Nanobody variants against a bacterial MmcQ/YjbR family DNA-binding protein

The target, an MmcQ/YjbR family protein or one domain of it: MNYDSLCKYLEAKPDSRRDMPFGADTLVFKVMGKIFALVAWQADPLTVNLKVDPVEALFLRKQYPAVMAGYHMNKKHWNTVTLDGSIPDAEIQRMIDDSYGLVVKGLSKAQQDRLRMMGWMDDEA

The starting nanobody (VHH): EVQLVESGGGLVQPGGSLTLSCAASGSGSLIYMMAWYRQAPGKKRELVAEISAEGSTNYMDSVKGRFTISRDNAKNSVYLQMNSLRAEDTAVYYCAAALLSSDGDMTLHWGQGTLVTVSS

The two are predicted to dock like this:
């Protein structure tokens, strides 16, 4: 998955907002004010930080050498995914969908209802 | 609610120094990464300096060698040391930060700004 295809997929999430508040090196993708992806677009290979369930994070890190802990201090909620070609595009897309879904499930009911009207598909609803 | 509060602005003579601080307040949220912006009257807001979660820094060209961004994770604060100040540095300085909560939410916040005036 390259820069263009990654950004198009991230932008396609319902009400996704792209921002670059941290200079030219990091793109931030938000939904309703919460970040669901950070892209180090000048890195080679590209990296993306994605929110993840803490248990799933451990499985992904064991399964894929290109998946590492994303937050340094103690947080188990974020992975850094290196887009070096070792992870299939479909798996990267699934990780993005999961990150977006986790963020949206932390929003208020009113915000979630608004996103459902914009096309968000809640797997548990 | 989480808030970003800037402080340390004021009136200073050319060639002088100021230290700006940006502190995050609120339950359990930590500064993940942060940038200082500034806006002079009638001008566009511009990026001055940034610091990543890993501590990597970047600066706009006109402030390199004069300004230093740093962080103190124990105080959940980021600082901008401004030396050799010039009239052109006169602006309202804003911090922008990605804050990470204990349950893994990450949100963008802007401070209200602190005024720096460089004049004799």
């Amino acid at each position: 998955m390259n820069y263009d295809s990654l950004c198009k997929y991230l932008e396609a999430k319902p009400d996704s907002r792209r921002d670059m508040p941290f200079g030219a090196d990091t793109l931030v993708f938000k939904v309703m004010g919460k970040i669901f992806a950070l892209v180090a677009w000048q890195a080679d290979p590209l990296t993306v930080n994605l929110k993840v369930d803490p248990v799933e994070a451990l499985f992904l890190r064991k399964q894929y050498p290109a998946v590492m802990a994303g937050y340094h201090m103690n947080k188990k909620h974020w992975n850094t995914v290196t887009l070096d070609g070792s992870i299939p595009d479909a798996e990267i897309q699934r990780m993005i969908d999961d990150s977006y879904g986790l963020v949206v499930k932390g929003l208020s009911k009113a915000q979630q209802d608004r996103l459902r009207m914009m096309g968000w598909m809640d797997d548990e609803a | 609610e989480v808030q970003l509060v800037e402080s340390g602005g004021g009136l200073v003579q050319p060639g002088g120094s100021l230290t700006l601080s940006c502190a995050a307040s609120g339950s359990g949220s930590l500064i993940y990464m942060m940038a200082w912006y500034r806006q002079a009257p009638g001008k566009k807001r511009e990026l001055v300096a940034e610091i990543s979660a890993e501590g990597s820094t970047n600066y706009m060209d006109s402030v390199k060698g004069r300004f230093t961004i740093s962080r103190d994770n124990a105080k959940n604060s980021v600082y901008l040391q401004m030396n050799s100040l010039r009239a052109e540095d006169t602006a309202v300085y804003y911090c922008a930060a990605a804050l990470l909560s204990s349950d893994g939410d990450m949100t963008l916040h802007w401070g209200q700004g602190t005024l720096v005036t460089v004049s004799s």

The site on the target includes a loop from P21 to D25, strand residues such as K34, I35, L38, N49, K51 and W78, and a stretch from Y71 to H77. Numbering is sequential along each chain, with no antibody scheme applied. Every structure and binding effect here is computed, and none is measured. Edits are always in the binder, and each variant is built on and compared with the template, the best design so far.

1. In CDR3, binder A98 rests against target F22, while binder D103 only grazes target K51 and H77. What does A98D/D103P do? It is predicted to impair binding severely, and the variant has no reliable placement on the target. A charge buried beside an aromatic ring could be costly, as could a proline that restricts the loop, but the effects cannot be separated.

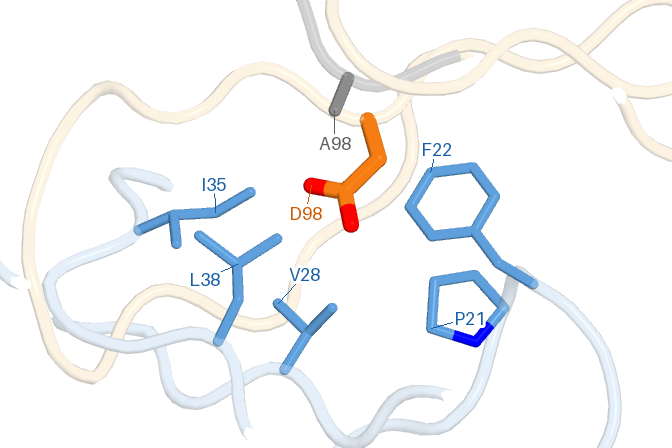
A98D laid onto the template's pose near target P21, F22, V28, I35 and L38, with the old side chain gray, the new one orange and target residues blue. These views use one predicted model apiece and draw its polar contacts as dashes; the text counts only contacts that most of the models share.

2. Binder Y32, in CDR1, forms a hydrogen bond with target N49. How does Y32K fare? The variant underperforms in silico by a wide margin, and its binding geometry is uncertain. Lysine replaces a flat, neutral ring with a flexible, charged chain, so shape or charge may matter more than the hydrogen bond itself.

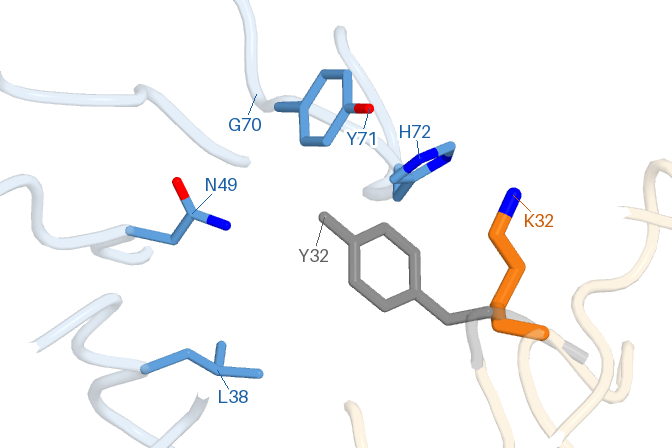
Y32K beside target L38, N49, Y71 and H72.

3. Binder M33, in CDR1, lies against target F22 and T26, and binder L100, in CDR3, brushes target W78. What follows from M33W/L100D? The pair is predicted to diminish binding sharply, leaving no trustworthy complex to inspect. Extra bulk at position 33, a new charge at position 100, or both could be responsible.

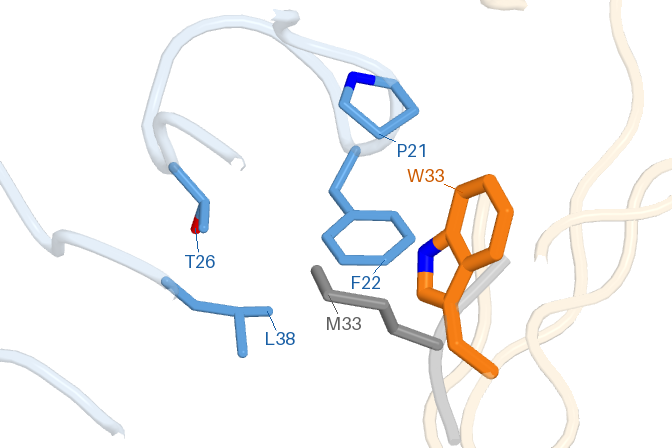
M33W near target P21, F22, T26 and L38.

4. Binder M106, in CDR3, makes a backbone-to-backbone hydrogen bond with target I35 and nestles its side chain among target I35, L38 and W78. What is the effect of M106A? It is predicted to impair binding greatly, and no dependable pose emerges. Alanine can still offer the backbone bond, so the likely loss is the side chain that fills this hydrophobic patch.

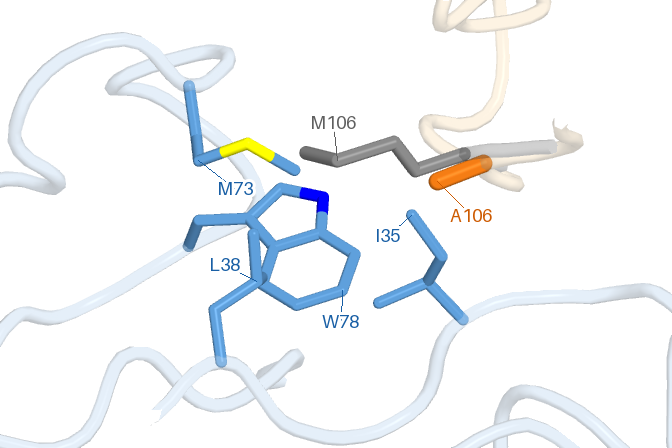
M106A among target I35, L38, M73 and W78.

5. How does G104E compare with the template, where this CDR3 glycine hydrogen-bonds through its backbone to target W78? It underperforms heavily in silico, with no clear binding mode. Glycine takes little room and allows backbone angles that other residues disfavor, so glutamate may crowd or distort the loop.

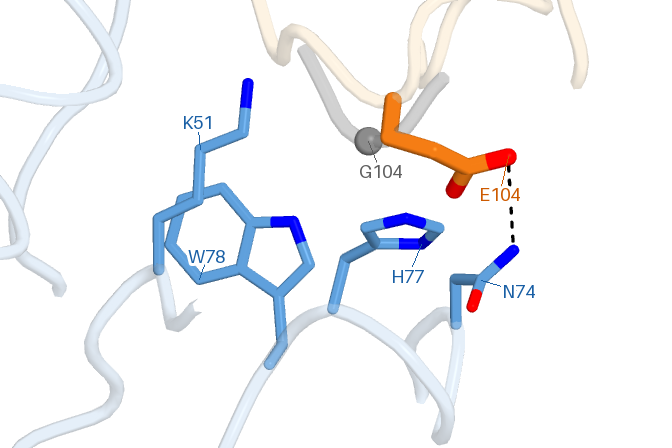
G104E near target K51, N74, H77 and W78.

6. What happens with M33W alone, at the CDR1 methionine that contacts target F22 and T26? This edit is predicted to diminish binding drastically, and the nanobody cannot be placed with confidence. A rigid indole probably does not fit where flexible methionine does. M33W is enough to account for variant 3, which leaves the effect of L100D unknown.

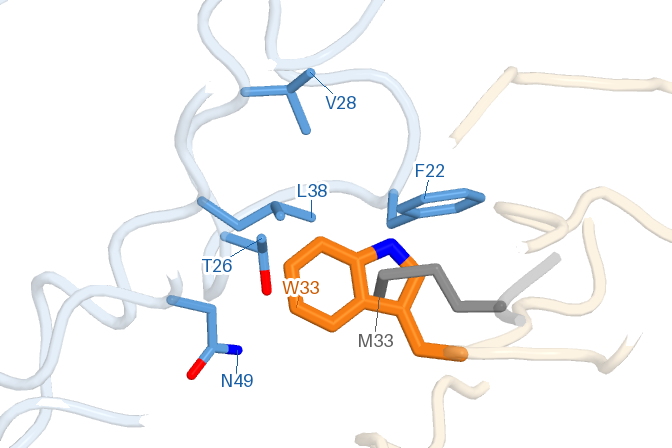
M33W with target F22, T26, V28, L38 and N49.

7. Binder D103 sits at the fringe of target K51 and H77, next to the backbone bond from binder G104 to target W78. What does D103Y/G104A bring? In silico, the variant underperforms the template by far, and its contacts cannot be read reliably. A need for glycine at position 104 would fit both this result and variant 5, although the tyrosine may also contribute.

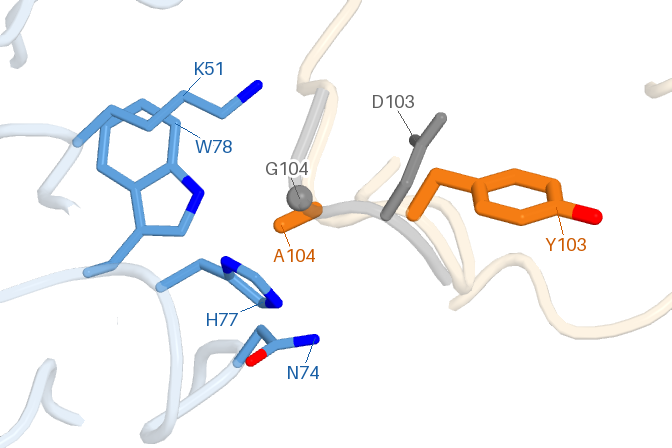
D103Y/G104A beside target K51, N74, H77 and W78.

8. Binder M34, in CDR1, hardly reaches target F22, whereas binder M106 sits against target I35, L38 and W78. How does M34A/M106I perform? Predicted binding is essentially unchanged, and the starting design remains the template. Binder A34 stays marginal, and binder I106 keeps the backbone bond and the packing with target I35 and W78 but loses L38. Binder D103 gains a backbone hydrogen bond to target K51. Isoleucine seems a workable substitute here, though the edits could have offsetting effects.

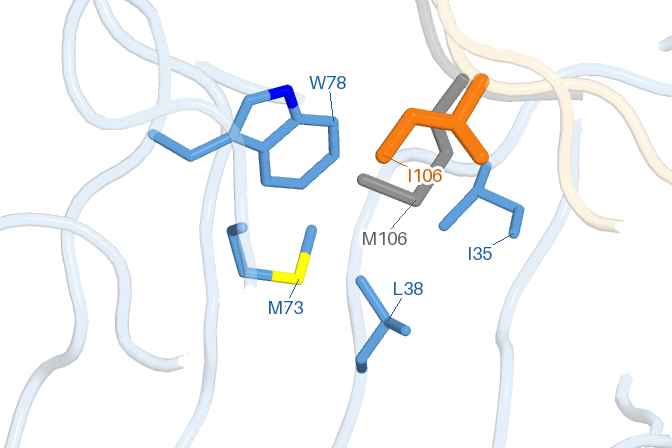
M106I among target I35, L38, M73 and W78.

9. Binder S52, in CDR2, has no lasting contact with the target, while binder M106 occupies the patch at target I35, L38 and W78. What comes of S52D/M106F? Together the edits are predicted to impair binding severely, and the pose is unresolved. Phenylalanine may be too broad and rigid for the patch, but the added charge cannot be ruled out.

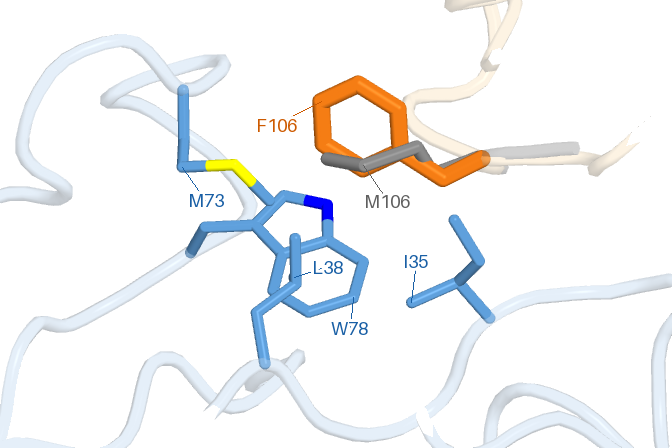
M106F among target I35, L38, M73 and W78.

10. Binder E50, in CDR2, touches target F22, hydrogen-bonds to the backbone of target G23 and lies near target D25. What does E50W do? It is predicted to boost binding strongly, and this variant becomes the template. Binder W50 lies against target F22 and G23 and hydrogen-bonds to the F22 backbone, while the bond from binder Y32 to target N49 disappears. The gain plausibly comes from removing repulsion between like charges and covering the target loop with a broad ring.

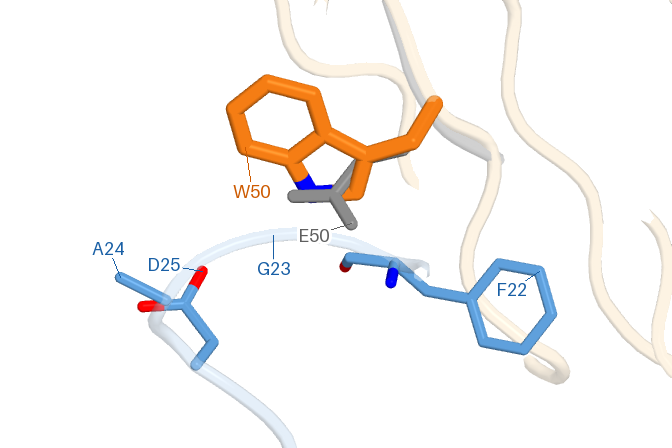
E50W beside target F22, G23, A24 and D25.

11. In the template carrying E50W, binder L100 leans on target M73 and N74. How does L100G fare? It underperforms in silico and is not kept. Glycine makes no stable target contact, and other residues shift: binder M33 trades target T26 for L38, and binder M106 trades target L38 for M73. Removing the side chain probably costs packing and loosens CDR3.

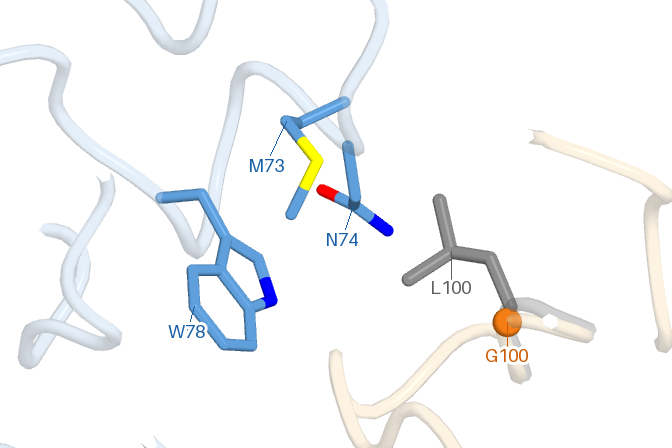
L100G near target M73, N74 and W78.

12. Binder L108, in CDR3, contacts target P21, F22, K30 and I35. What is the effect of L108F? The edit is predicted to diminish binding, so leucine stays. Phenylalanine still meets target P21 and F22 but loses K30 and I35, suggesting that a branched side chain follows this surface better than a flat ring.

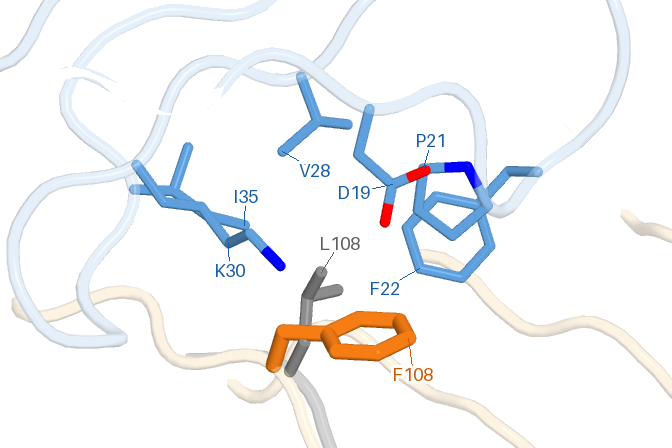
L108F with target P21, F22, V28, K30 and I35.

13. What about S102T, at a CDR3 serine that only skims target H77? The variant performs on a par with the template in silico and is not carried forward. Threonine has the same glancing contact, so its extra methyl group probably finds little to engage.

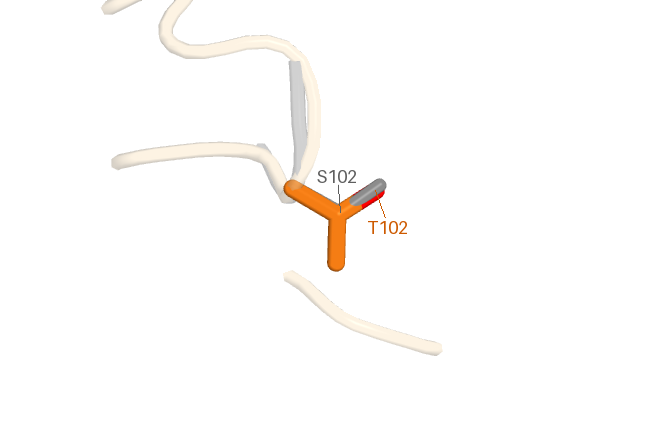
S102T, with no target residue close enough to be drawn.

14. Binder M34 still has only a faint contact with target F22. How does M34A do as a single edit? It outperforms the template in silico and joins E50W in the new template. Alanine is just as peripheral, so the contacts do not explain the gain. The level result of variant 8 may reflect its accompanying M106I or its different template.

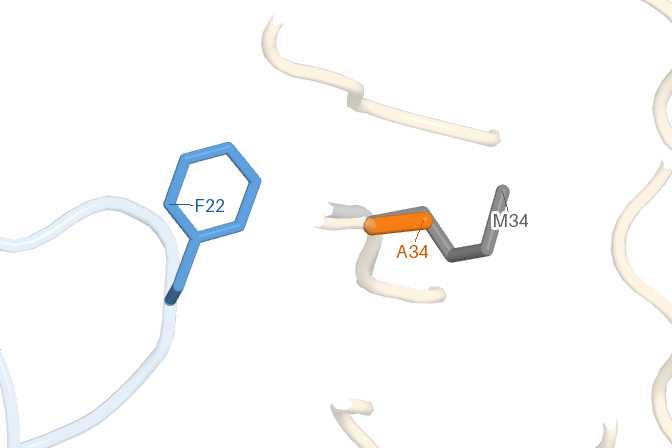
M34A near target F22.

15. In CDR3, binder A96 scarcely reaches target F22, and binder L100 rests on target M73 and N74. What does A96F/L100V do? The pair is predicted to improve binding, and both edits are kept. Binder F96 lies against target P21 and F22, binder V100 retains only target N74, and binder L108 gives up target P21. The new aromatic packing is a plausible source of the gain, but neither edit is tested alone.

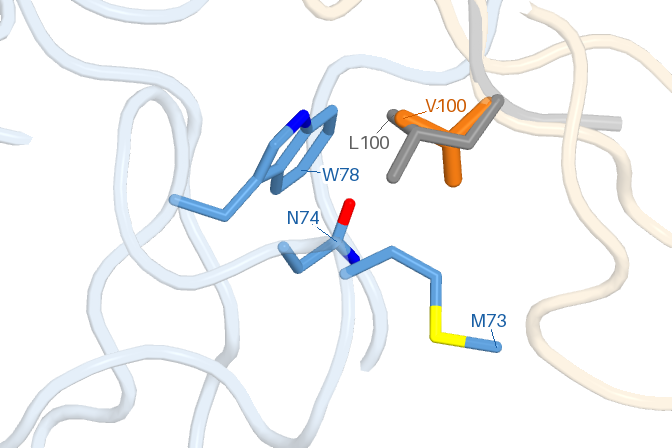
L100V near target M73, N74 and W78.

The best design overall carries M34A/E50W/A96F/L100V. It far outperforms the starting design in silico, and its interface is predicted with confidence.

Its sequence: EVQLVESGGGLVQPGGSLTLSCAASGSGSLIYMAAWYRQAPGKKRELVAWISAEGSTNYMDSVKGRFTISRDNAKNSVYLQMNSLRAEDTAVYYCFAALVSSDGDMTLHWGQGTLVTVSS

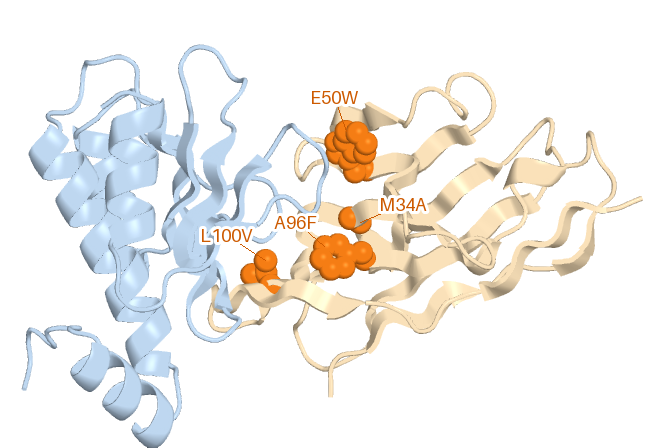
The whole final complex, with the target pale blue, the binder pale orange and the side chains of M34A/E50W/A96F/L100V as orange spheres.

The predictions favor a binder that surrounds target P21 and F22 with well-fitted, largely nonpolar side chains. The clearest preference is for tryptophan over glutamate at binder position 50, near target D25. Flexible methionine suits position 33 and branched leucine suits position 108, while the binder's framework Y37 hydrogen-bonds to the backbone of target P21. Phenylalanine at 96 is favored together with valine at 100, and alanine at 34 helps in the W50 background for reasons the contacts do not show.

They also favor a CDR3 held against the target's strands. This means glycine at binder position 104, a sizeable nonaromatic hydrophobic residue such as methionine at 106, and a nonpolar side chain at 100 that reaches target N74. Binder D105 forms modelled salt bridges with target K34 and K51, although no variant tests it. The predictions argue against aromatic bulk at binder positions 33 and 108, lysine in place of Y32, glutamate at 104, and cutting position 100 back to glycine or position 106 to alanine.